User: What surface does the binder cover on this target, an IPExxxVDY family protein from Bacteroidota?

Advisor: A patch of strands, with neighbouring helices and loops, that mixes hydrophobic and charged side chains. All structures and effects on binding here come from computer prediction, not laboratory measurement.

User: These are the sequences, and every mutation I ask about is in the binder.

Target: MSREKKITRHTIGTGEPQPFFFLGVVSAEPDYRLSVMINRHLGTDLRKCNEDITVAGPAGTQQFSRFSPENRAFSLVSNRSGVNVLLRKLKNIDYLLVPGGVQGKKEAEELAASLRLIPEITAVFIFDSRHNCDQNLSLLAL

Starting binder: SEEEKLINKLYRRAKRVQRLMRKLKSPAAKQKIKEKFIEGNLDVSDLPKALKVVRKVLRIAKKAYKEETGEEDEDEDEDE

This is the structural model for those sequences.
């Protein structure tokens, strides 16, 4: 039986999650170097979080690194852990940047503009959570 | 879906630009490519515009690579 049939009933009201914007970052730098470059350029204090993002997989637990400043204004998340990819539909994106607190597009655009000036960052994409149906997307919310 | 395929094409092409930039020795060439990305403002919610920007930047990166090395990029863009 196809799973497409489960969505014939509409949910009205409070069931819809608030969309948020996040950034996809293309960079060849490892996470610890990229975090230092971001700190230097933006004047932030990214540091490795005590807890990685953890995803259960068929071969065991997968862990993806997370860096955040103390004020949690945004988080730098690795989209890779060895051969594993956190957001599989975005397999060519190296890092994800999730703004904390206010989730407006303007704030995402401002952060993206700043990041694009960093030489070791090749490209920064602005992404709307509504355009990504990956089950792991909820793990990006702090 | 077709949208997901186009989004992944967008990211794949950006990754190819990254690879070409790493092969380039000229800082001026790398900066020029980077400036075209900055000018383009990649916003996935406007997918046609984003695809156009990345396609243009990839062509510039391929040209810079050929000018510096005398060789074509070995991974031709099959989607052109």
């Amino acid at each position: 039986m196809s799973r497409e049939k489960k969505i014939t009933r509409h949910t009205i009201g409070t069931g819809e999650p608030q969309p948020f914007f996040f950034l996809g970052v293309v960079s060849a730098e490892p996470d610890y170097r990229l975090s230092v470059m971001i700190n230097r350029h933006l004047g932030t204090d990214l540091r490795k979080c005590n807890e990685d993002i953890t995803v259960a997989g068929p071969a065991g637990t997968q862990q993806f690194s997370r860096f955040s400043p103390e004020n949690r204004a945004f988080s730098l998340v690795s989209n890779r852990s060895g051969v594993n990819v956190l957001l599989r539909k975005l397999k060519n994106i190296d890092y994800l940047l999730v703004p904390g607190g206010v989730q407006g597009k303007k704030e995402a655009e401002e952060l993206a503009a700043s990041l694009r000036l960093i030489p070791e960052i090749t490209a920064v994409f602005i992404f709307d959570s509504r355009h990504n149906c990956d089950q792991n997307l909820s793990l990006l919310a702090l | 879906s077709e949208e997901e395929k186009l989004i992944n094409k967008l990211y794949r092409r950006a990754k190819r630009v990254q690879r070409l930039m790493r092969k380039l020795k000229s800082p001026a060439a790398k900066q020029k490519i980077k400036e075209k990305f900055i000018e383009g403002n990649l916003d996935v919610s406007d997918l046609p515009k984003a695809l156009k920007v990345v396609r243009k930047v990839l062509r510039i990166a391929k040209k810079a690579y050929k000018e510096e090395t005398g060789e074509e990029d070995e991974d031709e863009d099959e989607d052109e």

Can N41→D with E78→D be regarded as beneficial for engaging the target?

Advisor: No, it is predicted to be inconsequential. The starting design has no reliable placement on the target. In the mutant's loops, D41 only grazes the target's R116 and D78 finds no lasting partner. The start remains the best design so far.

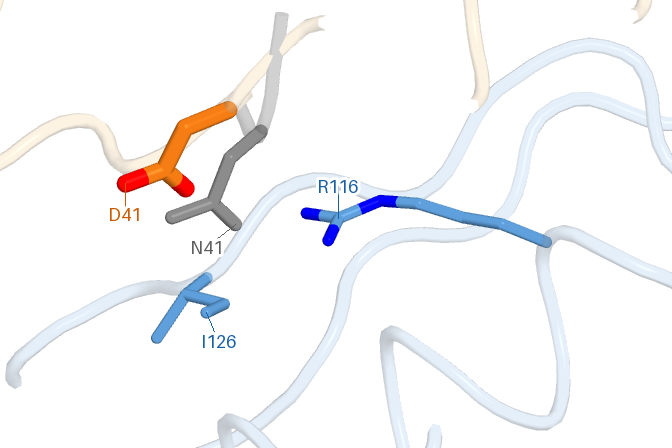
N41→D near target R116 and I126, with the old side chain gray, the new one orange and target residues blue. In every panel, a dashed line is a polar contact in that particular model; the discussion ignores those that don't recur across predictions.

User: Is the R12→W mutant going to bind worse?

Advisor: No, about equally, by prediction. With either arginine or tryptophan at this helix 1 position, the binder has no dependable pose. The mutation is dropped.

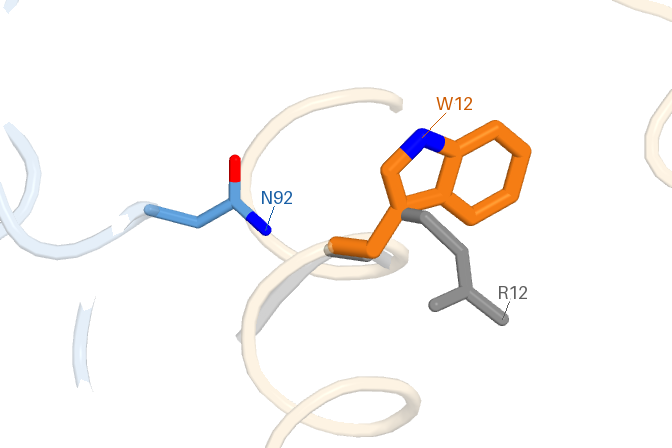
R12→W near target N92.

User: Tighter or looser binding after Y11→R and R12→Q?

Advisor: Looser, in the model, so neither is kept. Both sit in helix 1, and with no trustworthy pose before or after, contacts cannot explain the decline.

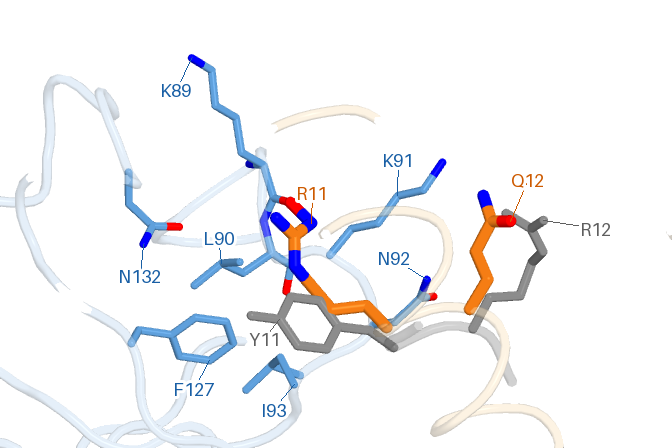
Y11→R and R12→Q near target L90, N92, I93 and F127.

User: Is the mutant with E4→D and L10→M a stronger or weaker binder than the best design so far?

Advisor: Much stronger, as predicted, and both mutations carry forward. A defined pose now appears, with helix 1 placing D4 in a salt bridge with the target's K89 and M10 against its F125. Flexible methionine plausibly fits an aromatic ring well, but the credit belongs to the pair.

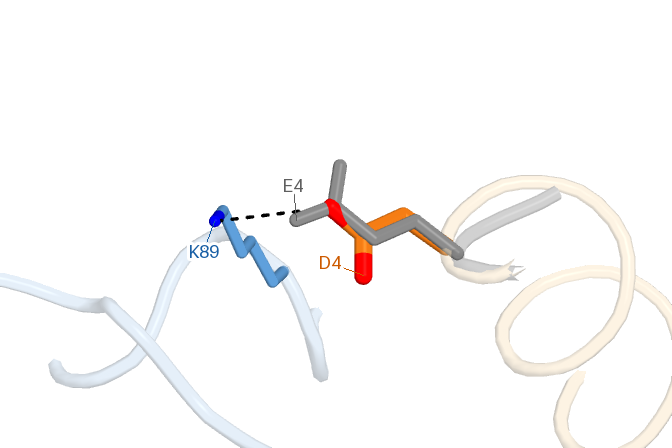
E4→D beside target K89.

User: If a mutant adding L6→K and V57→I were built, would it beat the best design so far?

Advisor: Most likely, yes, the prediction says, and both are kept. Neither position 6 in helix 1 nor 57 in helix 3 touches the target consistently, before or after, so contacts leave the gain unexplained.

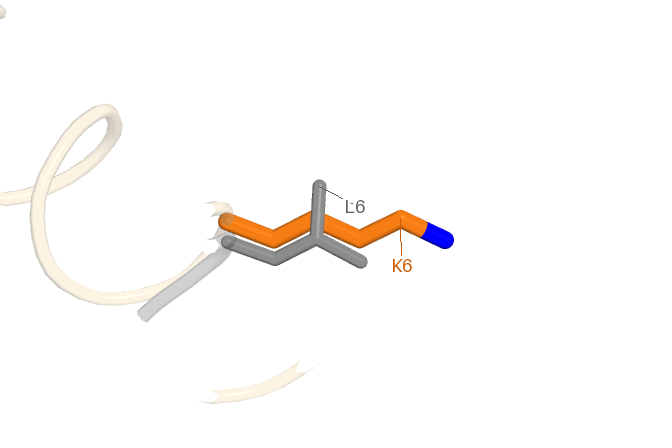
L6→K, with no target residue close enough to draw.

User: Is M10→H with R12→Q an improvement?

Advisor: No, it's a large predicted step backward. M10 had rested on the target's F125, while R12 only brushed its N92; now the pose becomes uncertain. Polar histidine may suit that hydrophobic contact poorly, though the two mutations aren't separated.

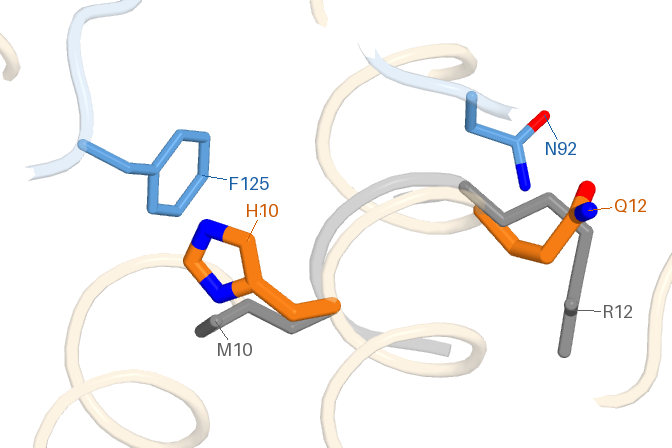
M10→H and R12→Q, laid onto the earlier design's pose, near target F125 and N92.

User: Can F37→A be regarded as beneficial?

Advisor: No, it is predicted to be severely detrimental. F37 in helix 2 lies against the target's T122 and A123, and with alanine there is no reliable pose. This lone mutation suggests the ring supplies packing that a methyl group cannot.

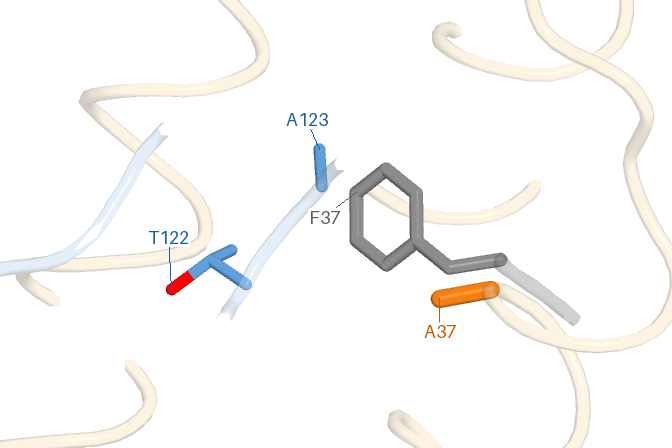
F37→A beside target T122 and A123.

User: Is the Y11→L mutant going to bind worse?

Advisor: No, far better in the model, and it becomes the best design so far. Y11 touched the target's L90, N92, I93, F125 and F127; leucine keeps only L90, I93 and F125, while binder V44 gains packing on target I126. A smaller aliphatic side chain probably lets the binder settle more snugly.

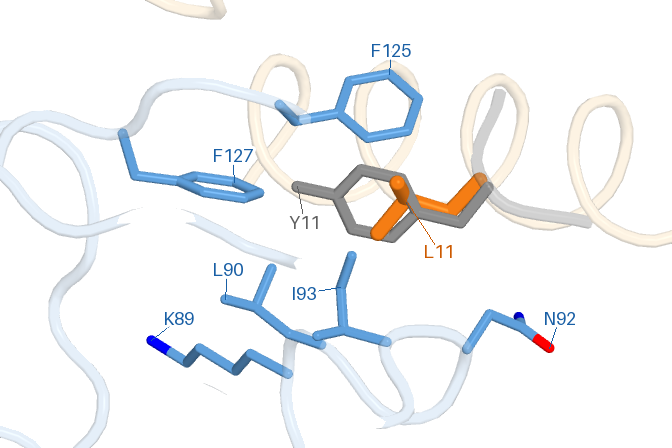
Y11→L among target L90, N92, I93, F125 and F127.

User: Tighter or looser after R12→V and V44→F?

Advisor: Looser, by prediction. Position 12 still just skims the target's N92. In the loop, V44 packed on target F125, I126 and F127; phenylalanine keeps the backbone hydrogen bond to I126 but packs on F127 and H131. Binder S45 gains a hydrogen bond to target K105, while binder I38 loses target L117. The ring may be too bulky here.

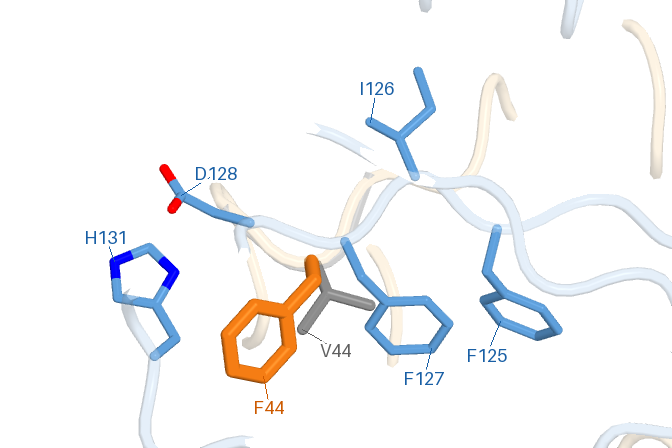
V44→F near target F125, I126, F127 and H131.

User: Is the D4→K and R12→Y mutant stronger or weaker?

Advisor: Neither; it is modelled about on par, and isn't kept. K4 rests against the target's K89 in place of the salt bridge, and Y12 remains marginal to its N92. That salt bridge therefore seems dispensable.

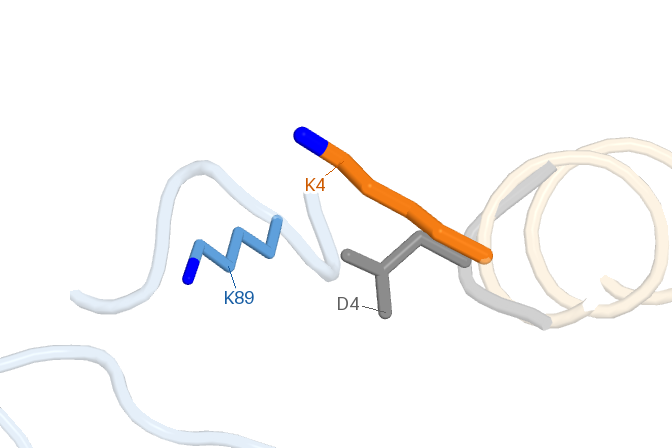
D4→K beside target K89.

User: Would a mutant with F37→Y and N41→L beat the best design so far?

Advisor: Probably not; it is expected to fall short. Y37 preserves packing on the target's T122 and A123, but leucine cannot make N41's hydrogen bond to its R116. Binder L42 also loses its backbone bond to R116, and binder D43 its contact with target I126. A loosened loop is a plausible cause.

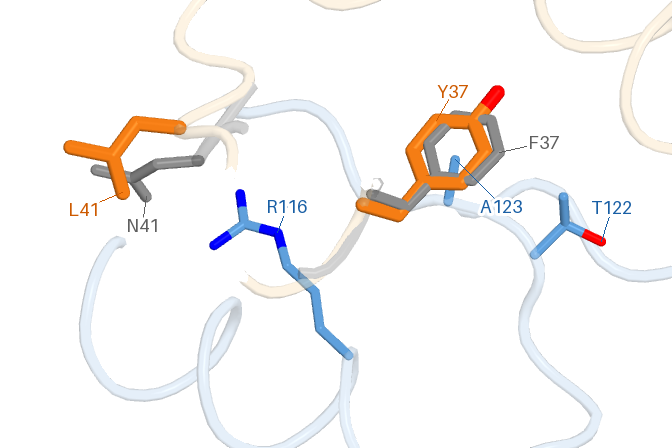
F37→Y and N41→L near target T122, A123 and R116.

User: Is K15→V with I38→F an improvement?

Advisor: No, it's a big step backward in the prediction. In helix 1, V15 still touches the target's N92 but gives up lysine's salt bridge with D94, along with its unfavorable proximity to R80. In helix 2, F38 packs on target A113 and L117 instead of R116 and L117. Binder L42 gains target V124, but the loop's hydrogen bonds to R116 disappear. Either mutation could be responsible.

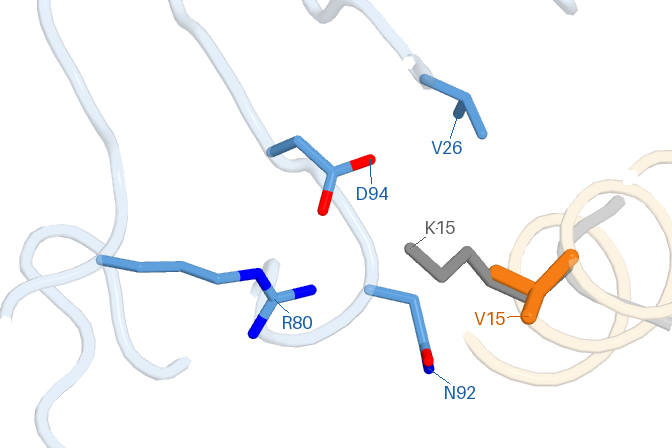
K15→V near target R80, N92 and D94.

User: Can Q18→M with V44→F be regarded as beneficial?

Advisor: No, it is computed to be highly detrimental, and no convincing pose remains. Q18 in helix 1 had packed against and hydrogen bonded to the target's T122, while V44 held its F125 to F127 stretch. The earlier F44 mutant kept a pose, hinting that glutamine's polar tip matters.

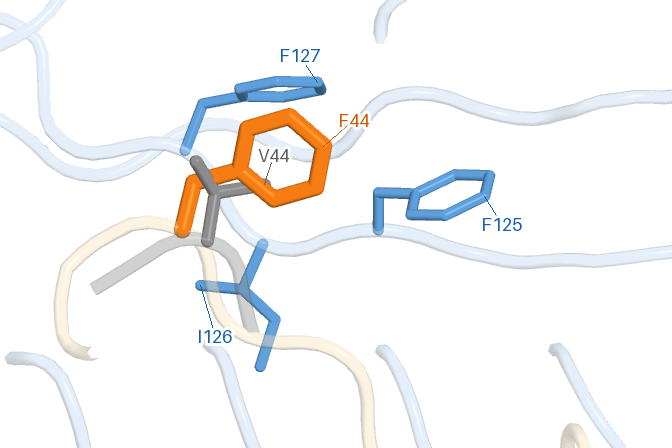
V44→F near target F125, I126 and F127.

User: Is the M10→Y and F37→S mutant going to bind worse?

Advisor: Yes, far worse, by prediction. Y10 still meets the target's F125, but S37 abandons its T122 and A123, and the binder shifts. Binder D4 gains hydrogen bonds to target K91 and N92, while binder L11 leaves L90 and I93, and binder A14 leaves F125. As with alanine, a small residue at 37 seems inadequate.

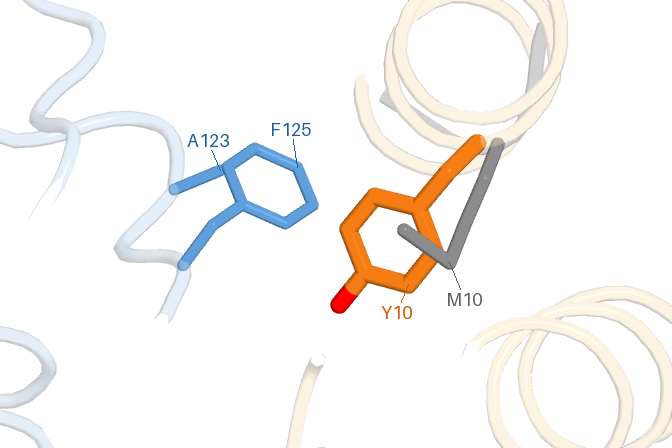
M10→Y near target A123 and F125, with the old binder laid onto the new pose.

User: Tighter or looser after L11→F and S45→D?

Advisor: Much looser, the model says. F11 retains leucine's partners and adds the target's F127, as tyrosine did. Loop residue S45 made only glancing contacts; D45 forms a salt bridge with target K105 and a hydrogen bond to H131, but approaches the negative D128. Crowding at 11 or repulsion at 45 may outweigh the added contacts.

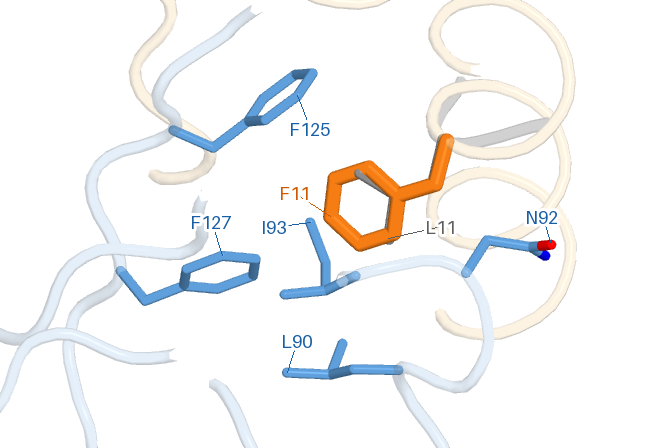
L11→F among target L90, I93, F125 and F127.

User: Is the L11→V mutant stronger or weaker?

Advisor: Neither, about level in the prediction, so leucine stays. Valine keeps the target's I93 and F125 and trades L90 for N92. Binder D4, I7 and K15 add contacts with target K89, F127 and N92, respectively. Either compact hydrophobic residue appears to fit.

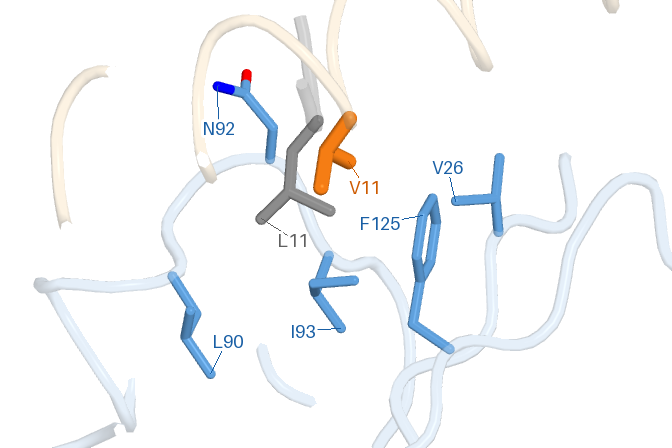
L11→V among target L90, N92, I93 and F125.

User: Would a mutant with R12→K and I38→N beat the best design so far?

Advisor: Probably not; it is predicted to fall short. K12, like arginine, hardly reaches the target's N92. N38 touches its R116 and hydrogen bonds to that backbone, but loses L117, while binder L42 and D43 lose links to R116 and I126. The polar bond seems a poor trade for hydrophobic packing.

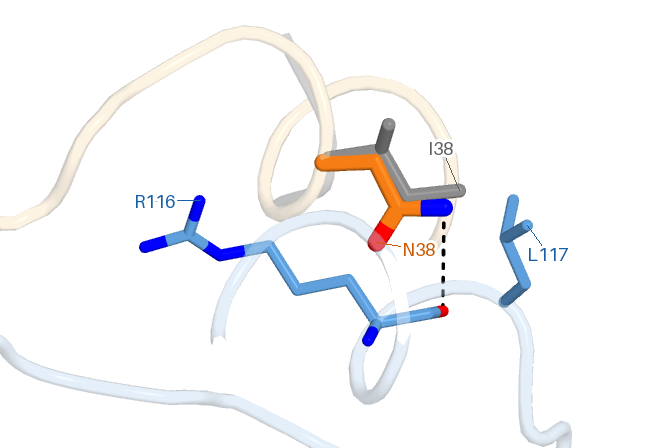
I38→N beside target R116 and L117.

User: Is I38→Y with V44→L an improvement?

Advisor: No, it's a major predicted step backward. Y38 keeps the target's R116 and L117 and adds A113. L44 keeps F125, F127 and the backbone bond to I126, and gains a backbone bond to H131, but no longer packs on I126. Binder L11 and S45 gain contacts with target N92 and K105. The larger side chains may fit less well, though contacts alone hardly explain so large a drop.

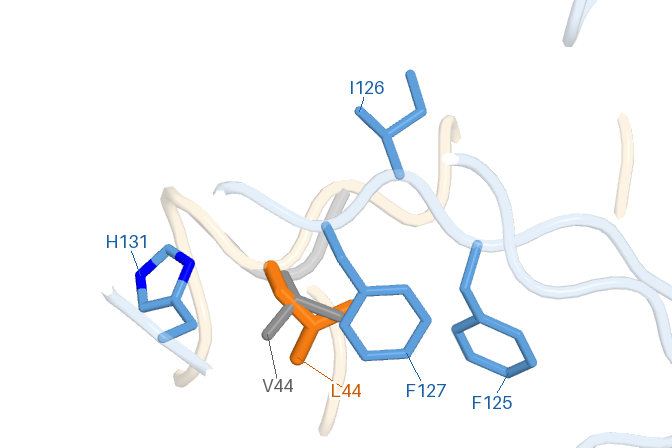
V44→L near target F125, I126, F127 and H131.

User: Which design is best overall?

Advisor: The one carrying E4→D, L6→K, L10→M, Y11→L and V57→I. It is predicted to bind far better than the start, with a confidently modelled interface.

Final binder: SEEDKKINKMLRRAKRVQRLMRKLKSPAAKQKIKEKFIEGNLDVSDLPKALKVVRKILRIAKKAYKEETGEEDEDEDEDE

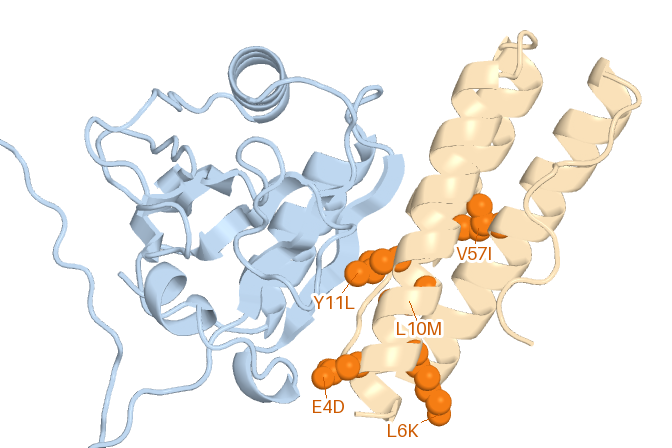
The final complex, with the target pale blue, the binder pale orange and side chains that differ from the start as orange spheres.

User: So what does this target want from a binder?

Advisor: The predictions favor hydrophobic cover for the target's F125, supplied by binder M10, L11, A14, L42, V44 and V54. They favor leucine or valine at 11, an aromatic ring at 37 against target T122 and A123, isoleucine at 38 against R116 and L117, and valine at 44, where the loop pairs its backbone with target I126.

Around that core, the favored design has polar links from binder K15 to target D94, Q18 to T122, N41 to R116, D43 to K105, and K34 to the backbone of R116, I118 and I121. Binder positions 4 and 12 seem tolerant.

The predictions disfavor small residues at 37 and aromatics at 11. Less certainly, since these came in pairs, they disfavor histidine at 10, bulkier residues at 38 or 44, asparagine at 38, aspartate at 45, and hydrophobic replacements at 15, 18 or 41.